The binder covers a largely basic surface of the small ribosomal subunit protein uS17 from Thermus thermophilus: strands rich in arginine and lysine, the loop between them, and a helix bearing exposed tyrosines. The binder is a helical minibinder of 94 residues. All structures here are modeled, so every effect on binding is a prediction rather than a measurement.

Target sequence: PKKVLTGVVVSDKMQKTVTVLVERQFPHPLYGKVIKRSKKYLAHDPEEKYKLGDVVEIIESRPISKRKRFRVLRLVESGRMDLVEKYLIRRQNYESLSKRGGKA

Starting binder: SPEEDRRVEREAMEKVRAVLRGVREGDDEAIRRVIREIIEEFSEEAMAVFLDELGRRSKRAVETLIKIAREFPDDPRGDMLLDNAIEVADDLKQ

A model of the two together, with the target as the first chain:
Amino acid sequence: PKKVLTGVVVSDKMQKTVTVLVERQFPHPLYGKVIKRSKKYLAHDPEEKYKLGDVVEIIESRPISKRKRFRVLRLVESGRMDLVEKYLIRRQNYESLSKRGGKA
Amino acid sequence: SPEEDRRVEREAMEKVRAVLRGVREGDDEAIRRVIREIIEEFSEEAMAVFLDELGRRSKRAVETLIKIAREFPDDPRGDMLLDNAIEVADDLKQ
Repeated sequence: PKKVLTGVVVSDKMQKTVTVLVERQFPHPLYGKVIKRSKKYLAHDPEEKYKLGDVVEIIESRPISKRKRFRVLRLVESGRMDLVEKYLIRRQNYESLSKRGGKA
Repeated sequence: SPEEDRRVEREAMEKVRAVLRGVREGDDEAIRRVIREIIEEFSEEAMAVFLDELGRRSKRAVETLIKIAREFPDDPRGDMLLDNAIEVADDLKQ
């Protein structure tokens, strides 16, 4: 049984590879609260047909390289640049804001 | 399992306490050491629990962790820790 995941393409800069951001859930071991965390997966795209903002399903495959163990299975939806921008802006905000904490 | 759940919680809290102490004392080296240990030893579940517990206790500690975690950009698990710490900090922004 191959694992299938759904996420948004957040990078298409690599040859024949897209980076897909997938949200996963973990129950807290003591409190049962659902903890949601993202993980980036490299997925094989041999025809280079998937782009930033595509929501795709990816499926486990034979290892294509050490870090690429998934391939894109299908397009679910396109044009979700809002999700890409949210990820990028969030990351940028904390990189630019943290420098002032030192206050000389 | 209950045994595994207790182990995950115990391991996560040991690291939370170490980071909080490092922040309080200005000991970035101690925090760097904790980050290395998490990258090398934690399951993805343990990492998620660690960040949740740290964030419940100190937004400043999460922000400090983010600053230091940038030193590990070439490690995929370090990048994941950084992304997830940012997610926690963003949820806390009020």

Each variant adds binder mutations to the baseline, the best design up to that point, and is compared with it. Mutations carry forward only where stated.

## Variant 1: A48Y and R56Y

In binder helix 3, Ala48 rests on target Phe26, while Arg56 lies against target Tyr31, near the like-charged Lys33. With tyrosine at both positions, the design ranks far worse. Tyr48 hydrogen bonds to target Arg24 and Tyr56 to target Tyr31, but the binder shifts and helix 1 loses contacts with the target loop. The rings may not fit the original docking arrangement.

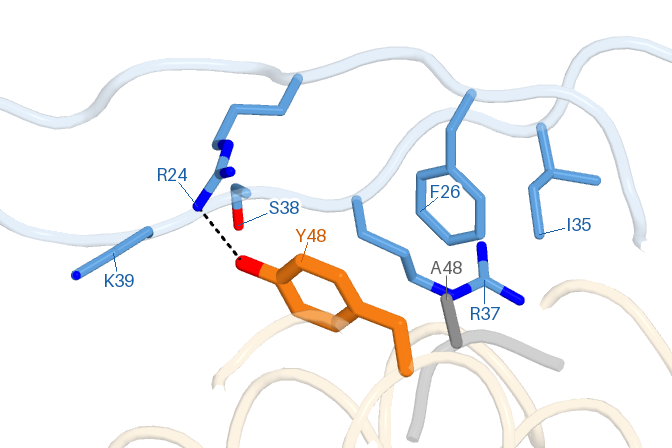
A48Y, with the old side chain gray, the new one orange, and target residues including Arg24, Phe26 and Arg37 blue. Here and below, any dashes link polar atoms that lie close in one sampled model; only those that persist from model to model count as bonds in the text.

## Variant 2: M80Q and A89L

On binder helix 5, Met80 touches target Lys39, and Ala89 meets target Tyr94, with a hydrogen bond from its backbone. Predicted affinity falls slightly. Both replacements keep these contacts, which leaves the small decline without a clear local cause.

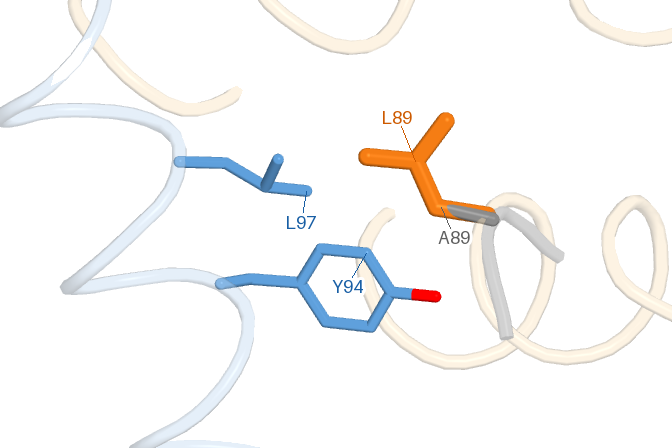
A89L beside target Tyr94 and Leu97.

## Variant 3: E9M and M80Q

Glu9, in binder helix 1, touches Leu30 of the target loop, and Met80 sits against target Lys39. This variant ranks slightly better and becomes the baseline. Met9 spreads across target His28, Pro29 and Leu30, while Gln80 stays on Lys39. A flexible nonpolar side chain plausibly suits this rather hydrophobic loop, although E9M is not tested alone.

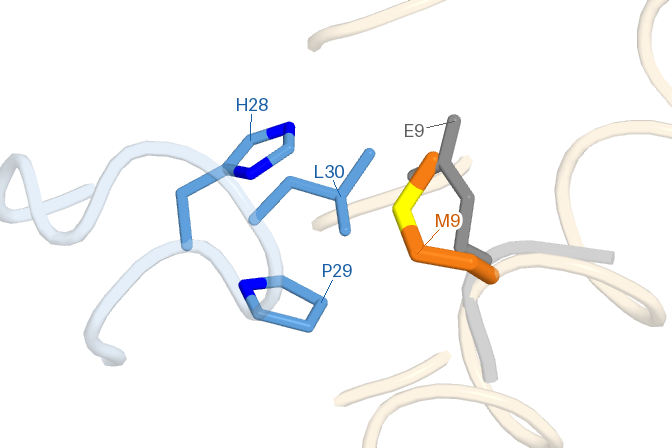
E9M with target His28, Pro29 and Leu30.

## Variant 4: D5M and E87W

Binder Asp5 touches target Pro29. Glu87, in helix 5, hydrogen bonds to the backbone and side chain of target Ser38 and forms a salt bridge with target Arg90. The mutations are expected to reduce affinity sharply. Met5 keeps the proline contact, whereas Trp87 lies against target Glu23, Arg37 and Ser38 without those polar bonds. Losing this link between target strand and helix is the likely cost.

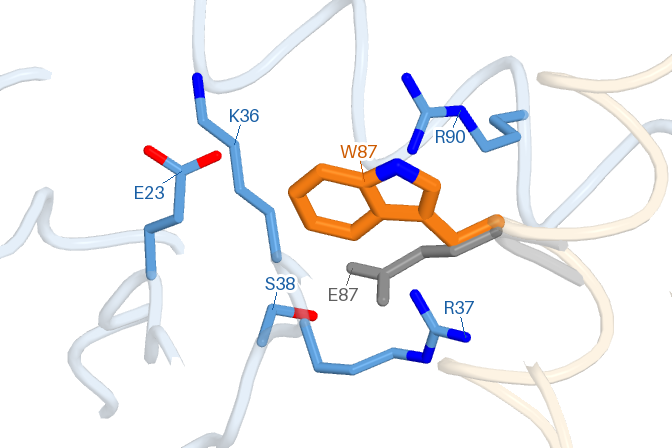
E87W among target Glu23, Arg37, Ser38 and Arg90.

## Variant 5: A48D and E87T

Binder Ala48 contacts target Phe26, and Glu87 links target Ser38 and Arg90. Predicted affinity falls steeply. Asp48 gains a salt bridge to target Arg24, and Thr87 hydrogen bonds to Arg90 but no longer reaches Ser38. Either a charge beside the phenylalanine ring or the missing serine bonds could be responsible.

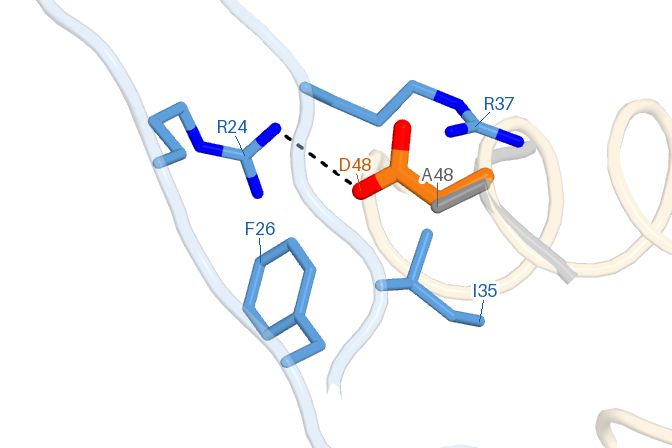
A48D near target Arg24, Phe26 and Arg37.

## Variant 6: I66L and R70P

In binder helix 4, Ile66 touches target Tyr94, while Arg70 bonds to that tyrosine's backbone and contacts target Glu95. The ranking is essentially unchanged. Leu66 and Pro70 both settle against Tyr94, which may offset the lost arginine contacts and proline's usual cost in a helix.

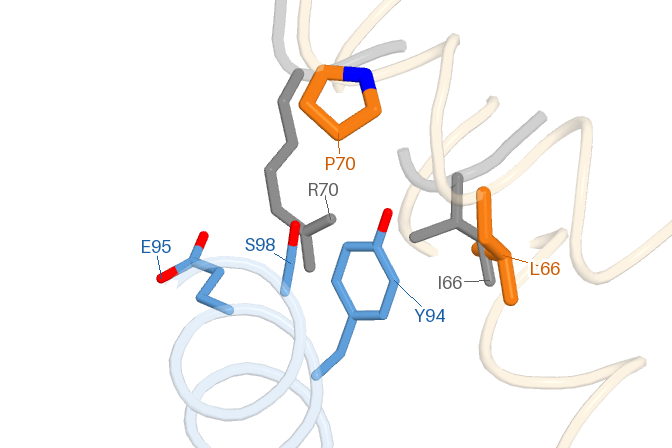
R70P and I66L facing target Tyr94, Glu95 and Ser98.

## Variant 7: R70M and A89Y

Binder Arg70 and Ala89 each share a hydrogen bond with target Tyr94. Replacing them leaves predicted affinity about level. Both bonds disappear, but Met70 lies along target Tyr94, Glu95 and Ser98, and Tyr89 still touches Tyr94. Packing seems able to substitute for hydrogen bonding here.

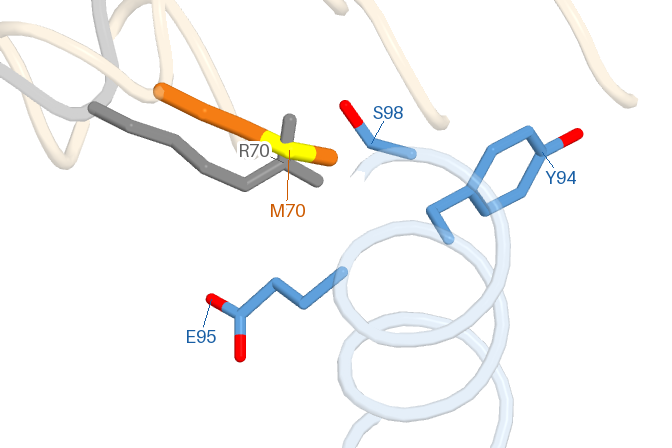
R70M alongside target Tyr94, Glu95 and Ser98.

## Variant 8: E44W and D90W

Glu44, in binder helix 3, forms salt bridges with target Arg24 and Lys39. Asp90, in helix 5, contacts target Arg90 and Tyr94. The double tryptophan variant ranks about the same. Trp44 covers target Arg24, Phe26 and Arg37, and Trp90 meets target Arg90 and Asn93. Aromatic rings against arginines may compensate for the lost polar bonds.

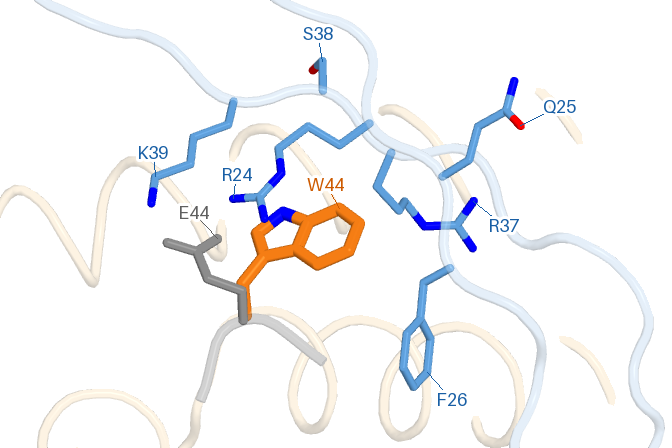
E44W with target Arg24, Phe26, Arg37 and Lys39.

## Variant 9: E63L and R70Q

Glu63, in binder helix 4, has no consistent target contact, and Arg70 engages target Glu95 and the backbone of Tyr94. The pair is predicted to improve binding, and both mutations carry forward. Leu63 reaches target Tyr94, while Gln70 keeps the Glu95 contact and hydrogen bonds to target Ser98. Binder Asp90 also adds contacts with Tyr94 and takes over from Glu87 in pairing with target Arg90. Fuller enclosure of the tyrosine is a plausible reason, though the two contributions cannot be separated.

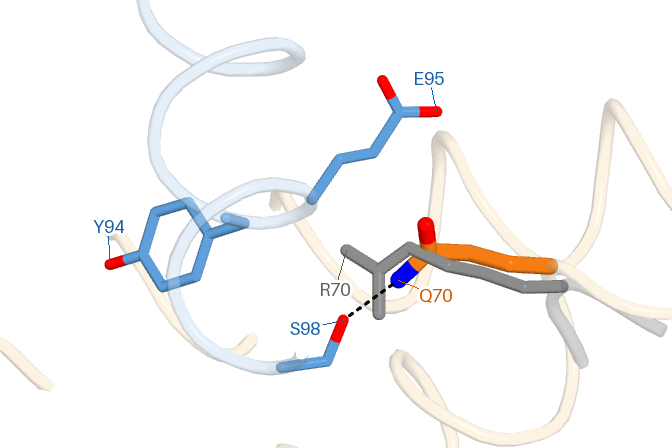
R70Q next to target Tyr94, Glu95 and Ser98.

## Variant 10: D5V and A48L

Binder Asp5 touches target Pro29, and Ala48 contacts target Phe26 while its backbone bonds to target Arg37. Predicted affinity hardly moves. Val5 remains on the proline, and Leu48 fits against Phe26 and Arg37. Position 48 apparently has room for a larger aliphatic side chain.

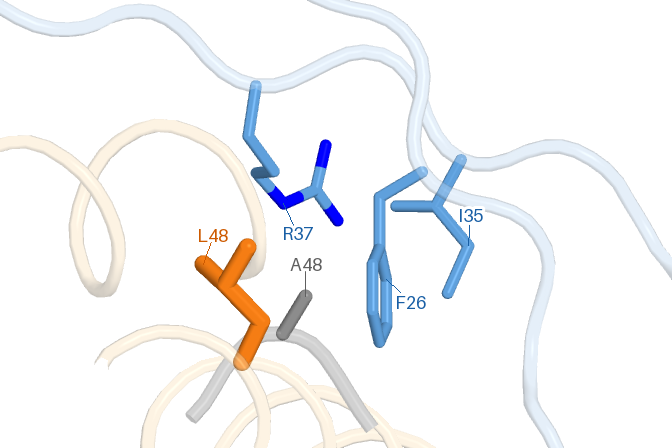
A48L beside target Phe26, Ile35 and Arg37.

## Variant 11: E44D and Q80R

Binder Glu44 pairs with target Arg24 and Lys39, and Gln80 leans on the same lysine. This combination ranks worse. Asp44 preserves both salt bridges, but Arg80 finds no stable partner. Repulsion between the new arginine and the basic target strands is a reasonable explanation.

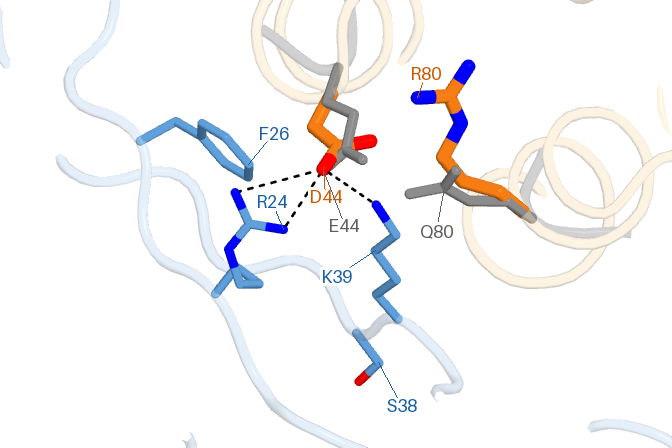
E44D and Q80R with target Arg24, Phe26 and Lys39.

## Variant 12: R56Q and E87S

Binder Arg56 lies on target Tyr31, and Glu87 hydrogen bonds to target Ser38. The mutations are predicted to impair binding. Gln56 only grazes target Lys33, and Ser87 scarcely reaches target Arg90. Both replacements seem too short to keep the original contacts, and either loss could matter.

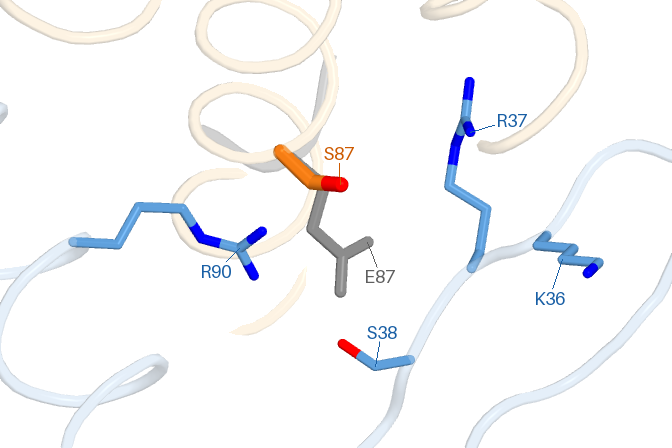
E87S near target Arg37, Ser38 and Arg90.

## Variant 13: P76E and D90E

In binder helix 5, Pro76 touches target Arg67, and Asp90 bonds to target Arg90 and Tyr94. No appreciable change in affinity is expected. Glu76 forms a salt bridge with Arg67, and Glu90 retains most of the aspartate's contacts. The new ion pair may be too exposed to water to add much.

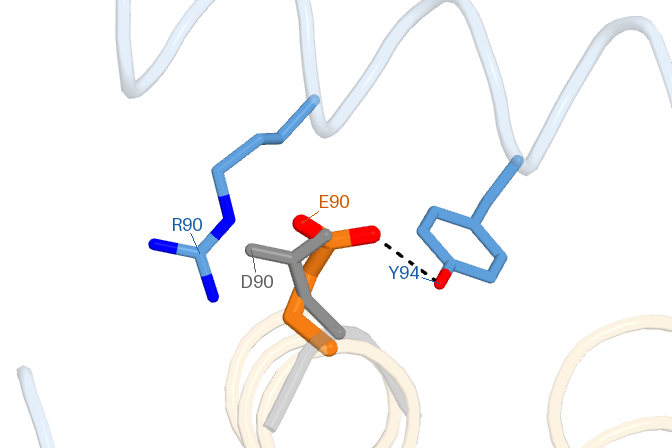
D90E with target Arg90 and Tyr94.

## Variant 14: D5V and Q80E

Binder Asp5 and Gln80 rest on target Pro29 and Lys39, respectively. The variant ranks slightly worse. Both contacts persist, and Glu80 adds a salt bridge to target Arg24, but binder Asp52 loses its bridge to target Lys33. Since binder Glu44 already pairs with Arg24, another acid there may be redundant.

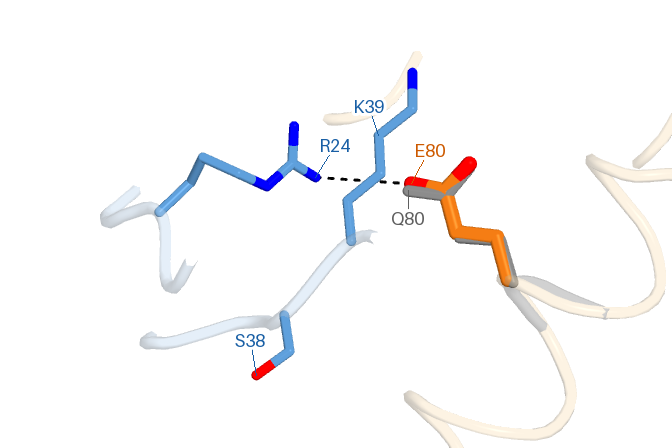
Q80E facing target Arg24, Ser38 and Lys39.

## Variant 15: I66T and D90W

Binder Ile66 and Asp90 both contact target Tyr94, and Asp90 also pairs with target Arg90. Predicted affinity holds roughly steady. Thr66 stays on the tyrosine, while Trp90 lies against target Arg90 and Asn93. Binder Glu87 regains its salt bridge to Arg90, perhaps making up for the missing aspartate.

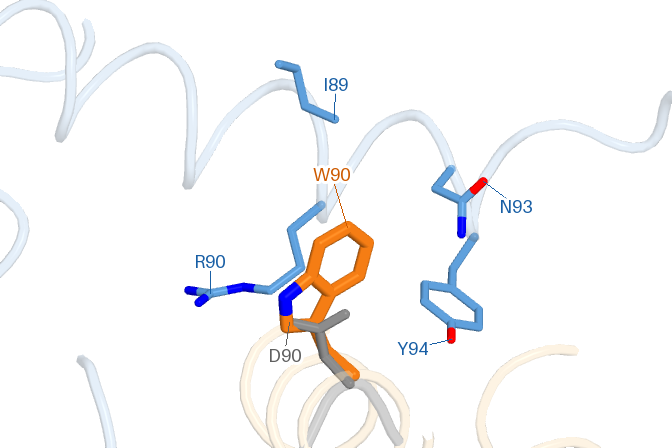
D90W alongside target Arg90, Asn93 and Tyr94.

## Variant 16: E44D and K93N

Binder Glu44 bridges target Arg24 and Lys39, while Lys93, in helix 5, only brushes target Tyr94. Predicted affinity rises slightly, and both mutations join the baseline. Asp44 keeps the glutamate's contacts, and binder Asn93 hydrogen bonds to Tyr94. That bond may explain the gain, though the shorter acid could also contribute.

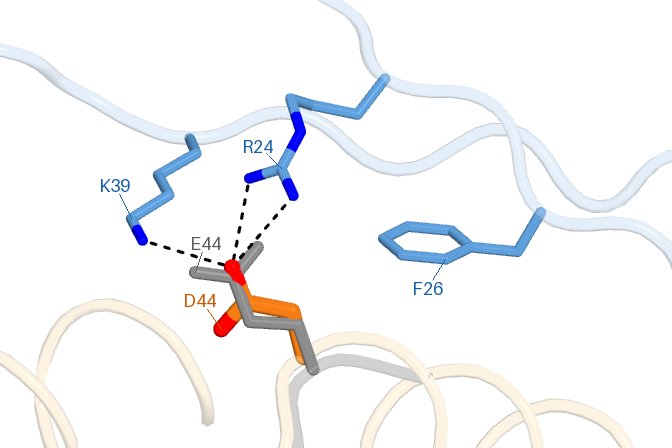
E44D among target Arg24, Phe26 and Lys39.

## Variant 17: A48Q and N93I

Binder Ala48 sits on target Phe26, and binder Asn93 bonds to target Tyr94. Changing both is expected to reduce affinity greatly. Gln48 contacts target Phe26 and Ile35 and hydrogen bonds to Arg37, while Ile93 touches Tyr94 without the bond. Helix 1 loses loop contacts, as in variant 1, suggesting that a polar group at position 48 disturbs how the binder sits.

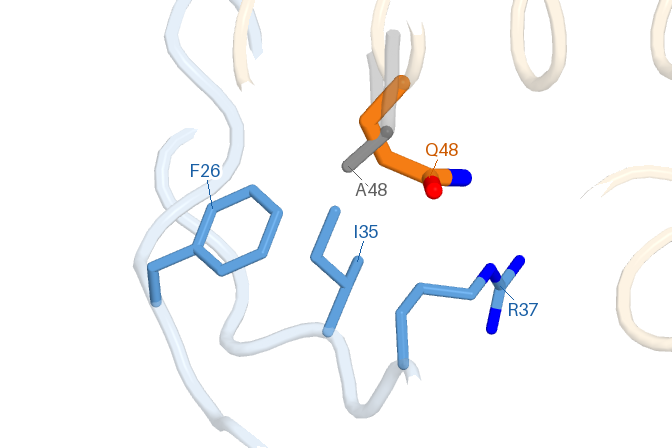
A48Q next to target Phe26, Ile35 and Arg37.

## Variant 18: E45F and D83Q

Glu45, in binder helix 3, touches target Phe26. Asp83, in helix 5, forms salt bridges with target Lys40 and Arg91 and a hydrogen bond with target Tyr87. The result ranks about level with the baseline. Phe45 spans target Phe26 and Pro29, and Gln83 hydrogen bonds to target Ser38 and Arg91. These contacts may balance the lost salt bridges.

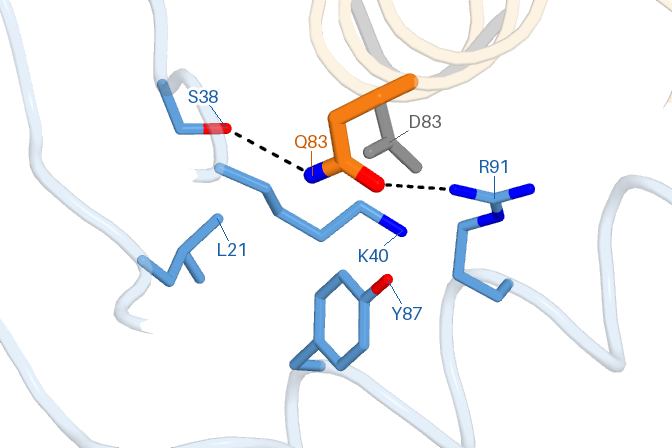
D83Q with target Ser38, Lys40, Tyr87 and Arg91.

## The best design and what the target favors

Variant 16 is the best design overall. It carries E9M, E44D, E63L, R70Q, M80Q and K93N, and ranks far better than the start.

Final binder: SPEEDRRVMREAMEKVRAVLRGVREGDDEAIRRVIREIIEEFSDEAMAVFLDELGRRSKRAVLTLIKIAQEFPDDPRGDQLLDNAIEVADDLNQ

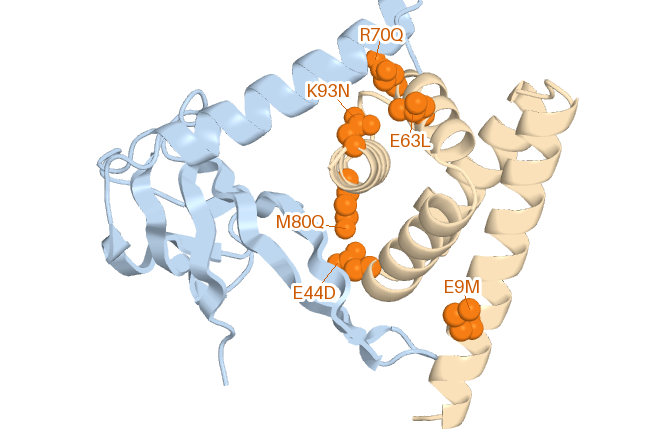
The final complex, with the target pale blue, the binder pale orange, and side chains that differ from the start as orange spheres.

The predictions favor nonpolar contact with the target loop and Tyr94, combined with acids facing the basic residues. Because the mutations come in pairs, preferences at single positions are inferences. On the binder, methionine at 9 suits the loop, while leucine at 63, glutamine at 70 and asparagine at 93 suit the area around target Tyr94. Binder positions 66, 70 and 90 accept quite varied side chains.

Binder Glu87 appears worth keeping for its bonds to target Ser38, as every variant replacing it ranks worse or far worse. Binder Asp79 and Asp83 pair with target Lys40 and Arg91, and binder Ile86 lies along the target helix, though positions 79 and 86 are untested. Position 44 takes either acid and tolerates tryptophan, while position 48 favors alanine or leucine against target Phe26.

The predictions argue against polar side chains at binder position 48 and against charge at 80, especially arginine. An added salt bridge or hydrogen bond does not reliably raise predicted affinity, particularly when helix 1 loses contact with the target loop.